The starting design is a 63-residue minibinder that lays a four-stranded sheet and its adjoining loops against a mostly loop-built surface of its target, a cytochrome c domain-containing protein from Variovorax. All structures and binding outcomes here are computed, not measured.

Target sequence: MALALATALAAGLAWRGWREPAVPASVARGARLFDGTEPLAGTLSGHSAPLPVAATRCTQCHAGPGKSTAAASNFAPPLDRRQLREARPRRGGPPVAYEQASFCRTLRTGVDPAHIVLPRAMPRFDADDGQCAALWDYLTQGLPE

Starting binder: QILKNVPYEILSKKRSDDNDGWYYVLLKVRTPDGKIYYIIEFYDYDDDSGEPDEVVVFPDDPA

Folding the sequences together gives this model.
Amino acid sequence: MALALATALAAGLAWRGWREPAVPASVARGARLFDGTEPLAGTLSGHSAPLPVAATRCTQCHAGPGKSTAAASNFAPPLDRRQLREARPRRGGPPVAYEQASFCRTLRTGVDPAHIVLPRAMPRFDADDGQCAALWDYLTQGLPE
Amino acid sequence: QILKNVPYEILSKKRSDDNDGWYYVLLKVRTPDGKIYYIIEFYDYDDDSGEPDEVVVFPDDPA
Repeated sequence: MALALATALAAGLAWRGWREPAVPASVARGARLFDGTEPLAGTLSGHSAPLPVAATRCTQCHAGPGKSTAAASNFAPPLDRRQLREARPRRGGPPVAYEQASFCRTLRTGVDPAHIVLPRAMPRFDADDGQCAALWDYLTQGLPE
Repeated sequence: QILKNVPYEILSKKRSDDNDGWYYVLLKVRTPDGKIYYIIEFYDYDDDSGEPDEVVVFPDDPA
């Protein structure tokens, strides 16, 4: 009994250690910001009243990397490396790729790299540089499947 | 998550200031099964219809 339990436990721990890839801390933080485990403060454009935390979770409207469906909205594209880093036409504008700096500016101001204003249902976030960089890392690198 | 034709109790209602030609109304509601949702209704200033231009609904609980 005790030997079999110890053997099963050791095998389980070894399997986890050898098979799970290391996730960069920034990517892991970005995942928590995206699903709202670490909340972000946000407002609707031009308005100063803070939204409730439930309204600022990215997963309310966006599918993240490796996910196949958006949670709630026809106007919220999935977010991953391809959607962000490829020069794509968005909102009737010319094709322009996001970079970390323009992504962060878009989160804060609601103005995309082609100078098009995001829909008013997309909050404008009070994200510091570390939070924004973590979101960018998560969205462009993803978590292991 | 659409609460179309679902009765709900309004727990709170807050209208934003008017800005940029529009305002919104934030509703916190409870459905008969006890779940909490938020509803954001978007309105243009010059729209006399009395109906929102856009409605977004989302649960309070994470999925």

Each step makes substitutions in the baseline, the best binder so far.

Problem: The binder's Phe42, on strand 3, rests against the target's Leu44, Arg120 and Ala121. Does F42M improve binding?

Solution: No, predicted binding is far worse. No reliable pose emerges, suggesting that flexible methionine is a poor stand-in for the flat ring.

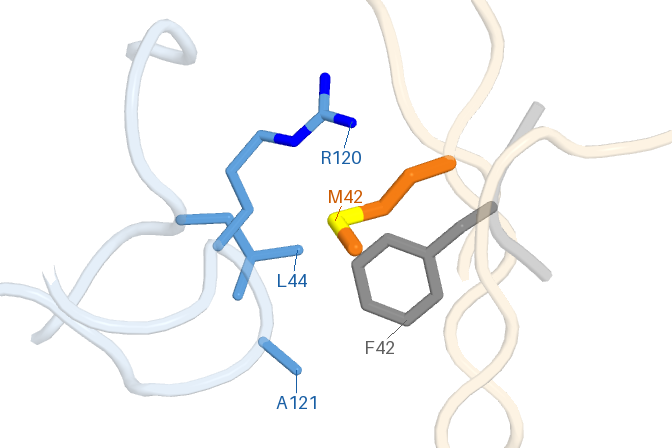
F42M beside target Leu44, Arg120 and Ala121, with the old side chain gray, the new one orange and target residues blue. The close-ups each come from a single predicted structure, whose polar contacts are dashed; the text counts only contacts that most of the models share.

Problem: Phe42 sits as before, binder Glu54 grazes target Arg120 and Ala121, and binder Pro62 leans on target Arg57. Does the F42W, E54V, P62E variant bind more tightly than the baseline?

Solution: No, it is predicted to bind far less tightly, and its placement is uncertain. Tryptophan may be too bulky, but its effect is not isolated.

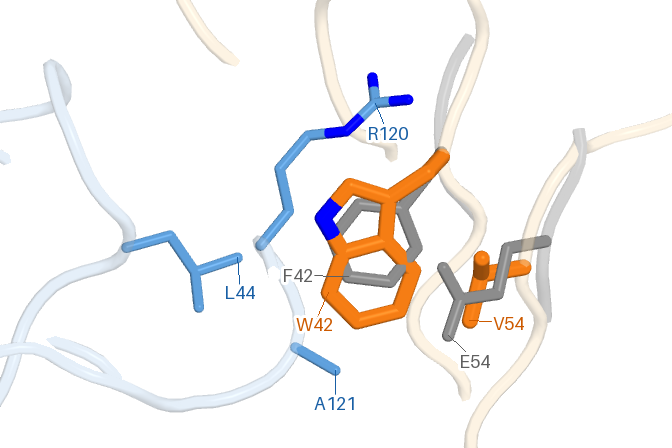
F42W and E54V with target Leu44, Arg120 and Ala121.

Problem: On binder strand 4, Phe58 covers target Ala54, Ala55 and Gln60. How does F58P alter the interaction?

Solution: The modelled interaction is greatly diminished. Proline reaches only Gln60, and despite new packing elsewhere, backbone hydrogen bonds disappear from binder Pro59 to target Arg57 and Gln60, and from binder Asp60 to Arg57. Proline probably both removes nonpolar surface and distorts the strand.

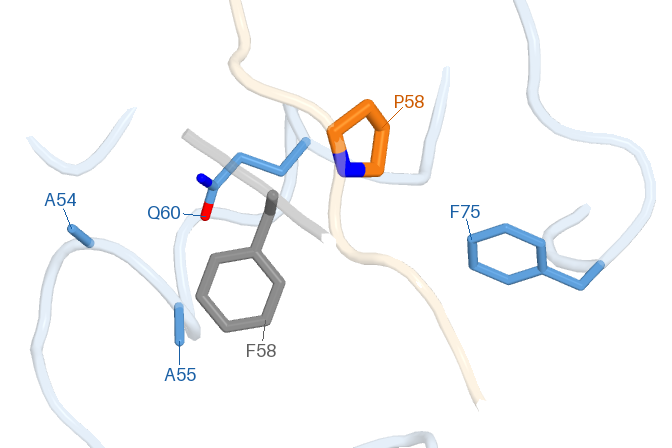
F58P with target Ala54, Ala55, Gln60 and Phe75.

Problem: Binder Leu26, on strand 2, touches target Pro52, while Phe42 meets the target's Leu44 patch and Pro62 its Arg57. What impact do L26F, F42H and P62Y have on binding strength?

Solution: Predicted strength falls sharply, leaving no dependable pose. Polar histidine may suit that patch poorly, though either larger ring could also interfere.

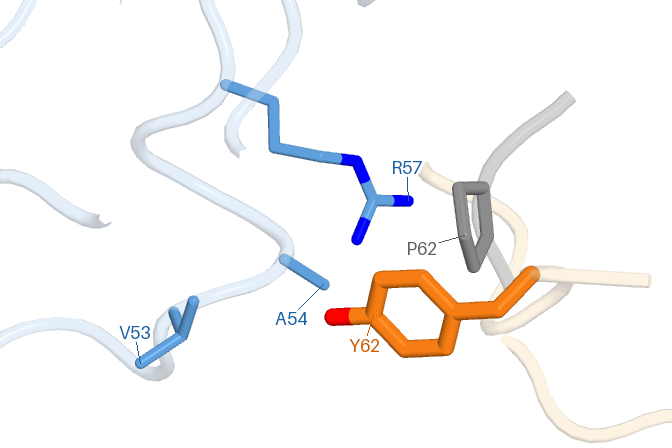
P62Y, overlaid on the baseline pose, with target Val53, Ala54 and Arg57.

Problem: The binder's loop residue Asn19 hydrogen-bonds to the backbone of target Gly46, its Tyr24 lies against target Leu44 and His47, and its Pro62 meets target Arg57. Do N19H, Y24S and P62W improve binding?

Solution: No, computed binding is much worse, with no convincing arrangement. Shrinking tyrosine to serine plausibly strips away packing, but the other substitutions may contribute.

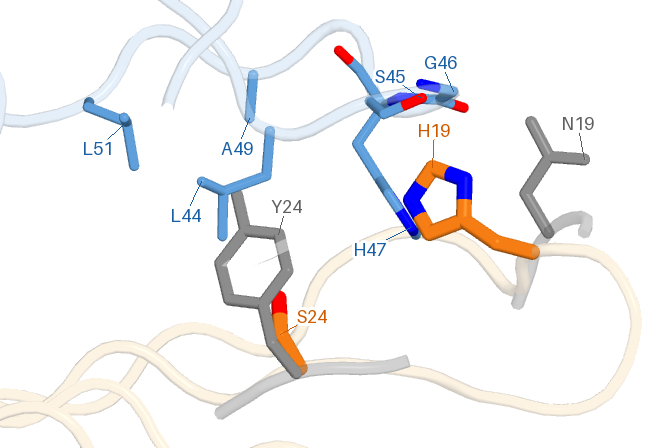
Y24S and N19H, overlaid on the baseline pose, near target Leu44, Gly46 and His47.

Problem: Binder Ser16, on strand 1, hydrogen-bonds to target His47, Asn19 contacts target Gly46 and His47, and Ile36 on strand 3 has no steady partner. Does the S16H, N19D, I36E variant bind more tightly?

Solution: Yes, it is predicted to bind more tightly and becomes the baseline. His16 makes a backbone hydrogen bond with His47, and Asp19 touches Gly46. Binder Asp18 now meets His47 and binder Asp61 gains a salt bridge to target Arg57, while binder Asp17 and Asp60 lose backbone bonds. The salt bridge may help, but no single substitution can take credit.

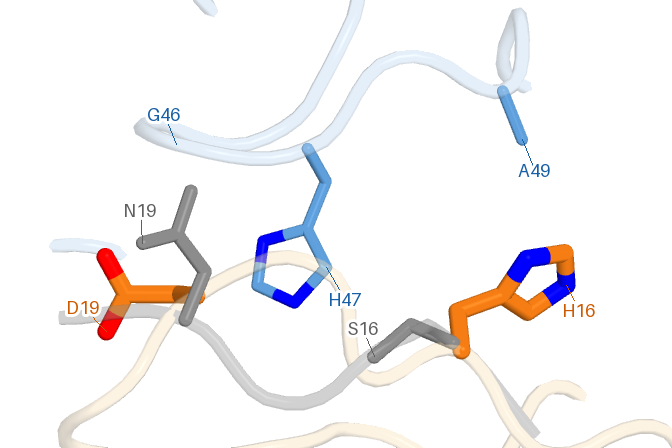
N19D and S16H with target Gly46, His47 and Ala49.

Problem: In this new baseline, binder Phe42 still contacts target Leu44, Arg120 and Ala121. How does F42M alter the interaction here?

Solution: The predicted interaction is again greatly diminished, and the binder cannot be placed reliably. The changes elsewhere apparently do not make up for the ring.

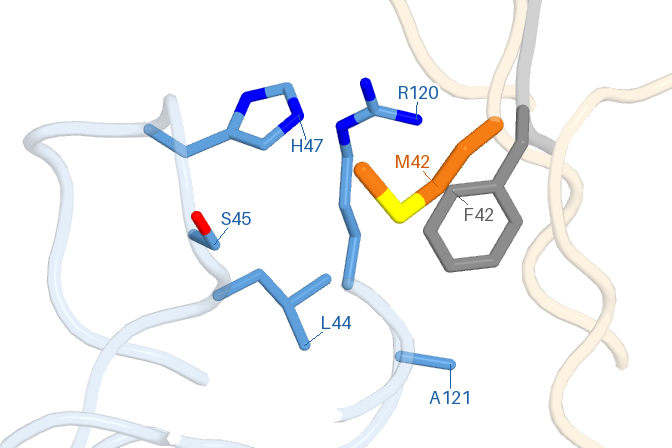
F42M among target Leu44, His47, Arg120 and Ala121.

Problem: Binder Pro59, on strand 4, currently makes a backbone hydrogen bond with target Gln60. What impact does P59V have on binding strength?

Solution: Predicted strength increases, and P59V joins the baseline. Val59 forms backbone bonds with target Arg57 as well as Gln60. Proline managed both in the starting design, so valine, which favors extended strands, probably steadies a geometry that was already within reach.

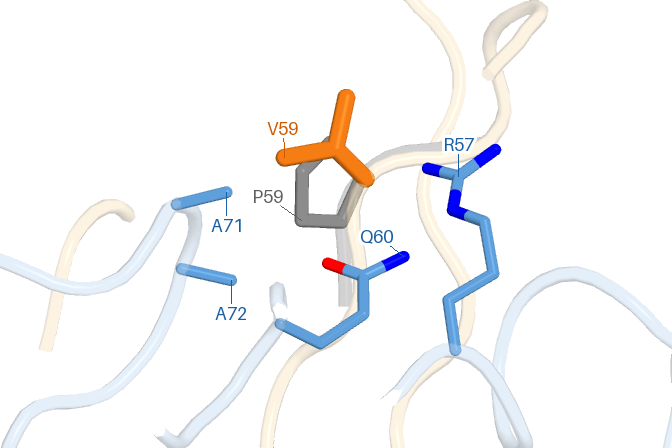
P59V with target Arg57, Gln60, Ala71 and Ala72.

Problem: Binder Phe42 covers the target's Leu44 patch, Phe58 meets target Ala55 and Gln60, and Asp61 holds target Arg57. Do F42M, F58P and D61P improve binding?

Solution: No, modelled binding is far worse. Met42 misses Leu44, Pro58 misses Ala55, and Pro61 has no steady contact. Binder Val59 also loses its backbone bonds to the target. New contacts around target Gly46 and His47 seem unable to offset these losses.

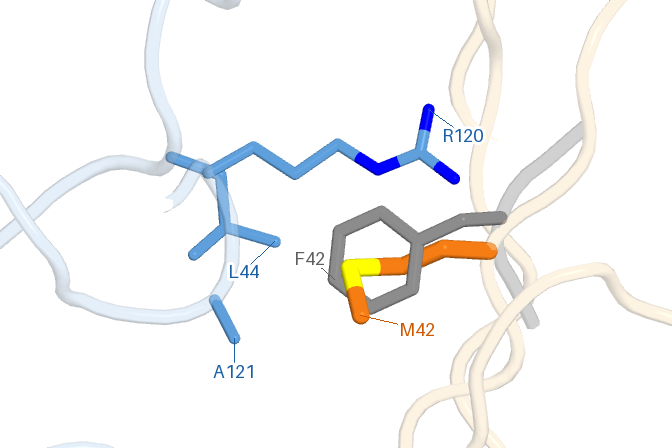
F42M with target Leu44, Arg120 and Ala121.

Problem: In the binder's tail, Asp61 engages target Arg57 through a salt bridge and a backbone hydrogen bond. Does the D61P variant bind more tightly than the baseline?

Solution: No, it is expected to bind less tightly. Pro61 only brushes Arg57, and binder Ala63 leaves target Gly36, although Phe58 regains target Ala54. Proline has neither a charge nor a backbone NH, which likely makes it a poor partner here.

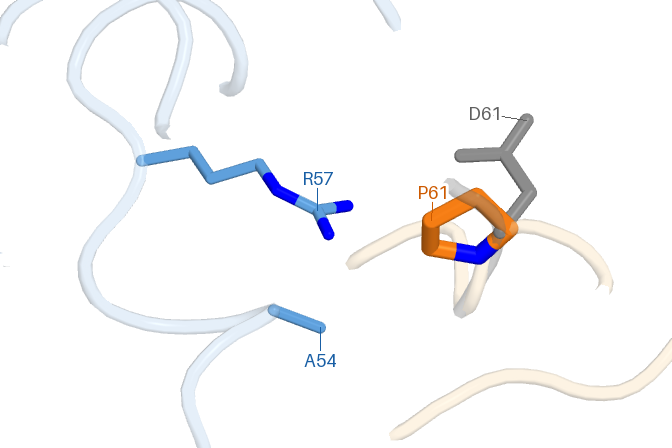
D61P with target Ala54 and Arg57.

Problem: Binder Ser12, on strand 1, has no steady target contact, while Phe42 meets the target's Leu44 patch and Asp61 its Arg57. How do S12E, F42M and D61P alter the interaction?

Solution: The computed interaction is diminished. Met42 keeps target Arg120 and Ala121 but loses Leu44, and Pro61 scarcely reaches Arg57. Binder Asp19 gains a backbone bond with target Gly46, but the contacts do not clearly explain why the setback is milder than with F42M alone.

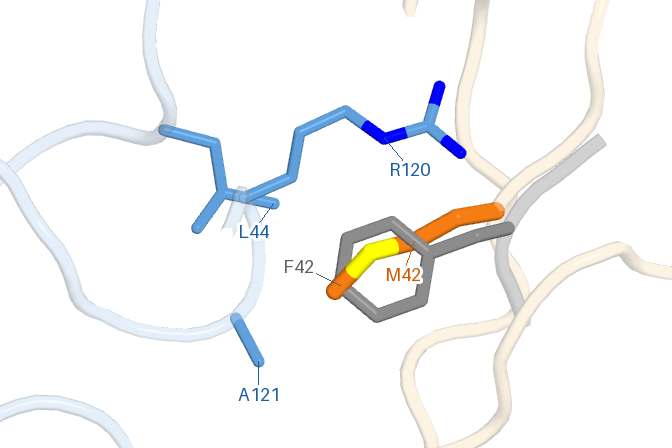
F42M against target Leu44, Arg120 and Ala121.

Problem: In the baseline, binder Asp19 and Tyr43 lack steady target contacts, and Glu54 only skims target Arg120 and Ala121. What impact do D19E, Y43F and E54F have on binding strength?

Solution: Predicted strength drops steeply, with no trustworthy pose. The old contacts do not explain this, though removing a negative charge near Arg120 might matter.

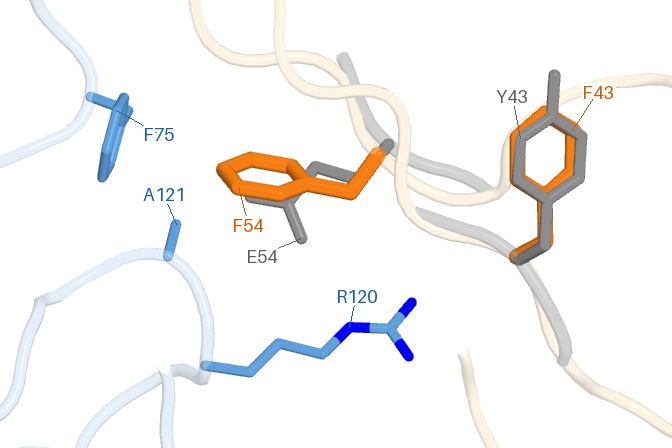
E54F and Y43F, overlaid on the baseline pose, with target Phe75, Arg120 and Ala121.

Problem: Binder Leu26 and Tyr38 share target Pro52, Tyr38 also reaches target Ala54, and Phe42 covers the target's Leu44 patch. Do L26F, Y38A and F42D improve binding?

Solution: No, predicted binding is far worse, and no clear pose results. Losing both strand 3 rings while putting a charge against leucine is a likely cause, though the effects cannot be separated.

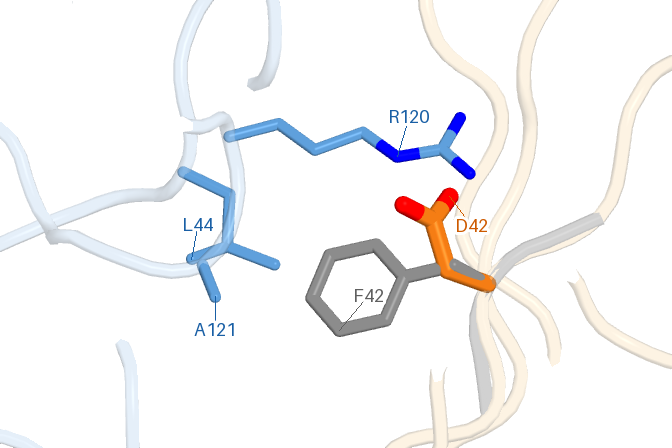
F42D, overlaid on the baseline pose, with target Leu44, Arg120 and Ala121.

Problem: The binder's Asp18 touches target His47, its Tyr38 lies on target Pro52 and Ala54, and its Asp61 pairs with target Arg57. Does the D18L, Y38R, D61Y variant bind more tightly?

Solution: No, it is modelled as binding far less tightly, with its position unresolved. Tyrosine cannot keep the salt bridge, and arginine may fit the nonpolar Pro52 surface badly.

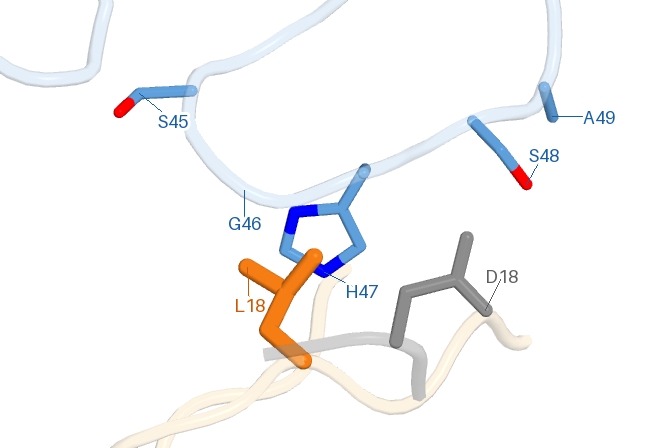
D18L, overlaid on the baseline pose, beside the target loop from Ser45 to Ala49.

Problem: Binder Phe42 remains against target Leu44, Arg120 and Ala121. How does F42M alone alter the interaction with Val59 in place?

Solution: The predicted interaction is greatly diminished, again without a reliable pose. Hydrophobicity alone seems insufficient at this position, where the ring's shape probably matters too.

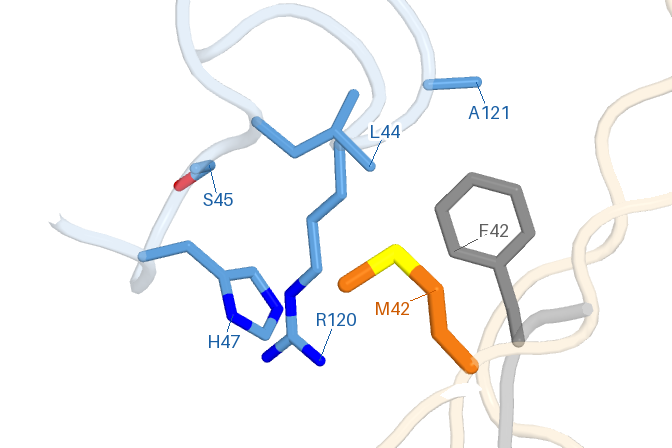
F42M near target Leu44, His47, Arg120 and Ala121.

Problem: Binder Asp18 meets target His47, Tyr24 on strand 2 covers target Leu44 and His47, and Pro62 now only grazes target Arg57. What impact do D18Q, Y24E and P62Y have on binding strength?

Solution: Computed strength decreases greatly, and the binder finds no convincing placement. As with Y24S, lost aromatic packing is a plausible cause, but neither Tyr24 substitution is tested alone.

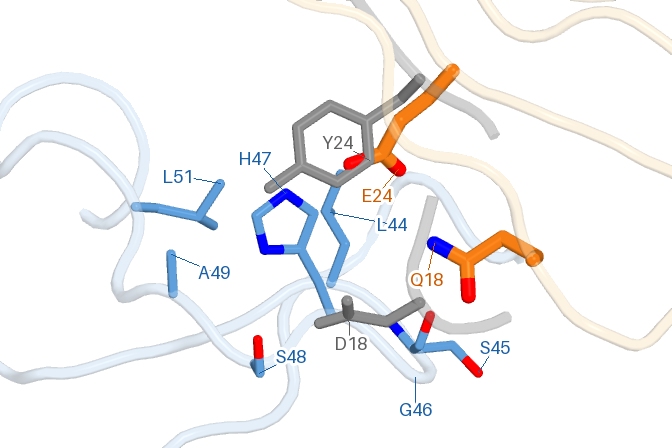
Y24E and D18Q, overlaid on the baseline pose, near target Leu44, His47 and Leu51.

The best design overall carries S16H, N19D, I36E and P59V. It is predicted to bind far better than the start, and its interface is modelled with confidence.

Final binder: QILKNVPYEILSKKRHDDDDGWYYVLLKVRTPDGKEYYIIEFYDYDDDSGEPDEVVVFVDDPA

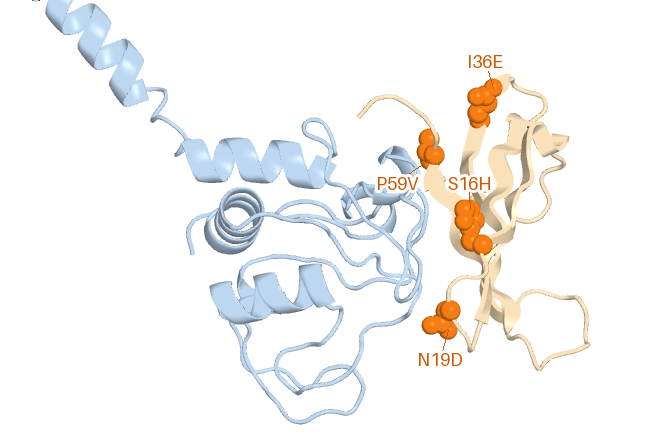
The final complex, with the target pale blue, the binder pale orange and the substituted side chains as orange spheres.

For this target, the predictions favor an aromatic sheet face. Binder Trp22 and Tyr24 cover target Leu44 and His47, while binder Phe42 spans target Leu44, Arg120 and Ala121. Phenylalanine at 42 has the strongest support, since even methionine alone costs heavily. Binder Leu26 and Tyr38 supply nonpolar surface for target Pro52, though they are only changed alongside other positions.

Around that face, the models favor acidic side chains facing the target's arginines: binder Asp44 and Asp53 for Arg120, and binder Asp61 for Arg57. On binder strand 4, they favor the Phe58 ring against target Ala55 and Gln60, followed by valine at 59, whose backbone bonds to target Arg57 and Gln60. Binder His16, Asp19 and Glu36 are supported only as a group. The predictions argue against proline at binder positions 58, 59 and 61 and, more tentatively, against trading the sheet's interface rings for small or charged side chains.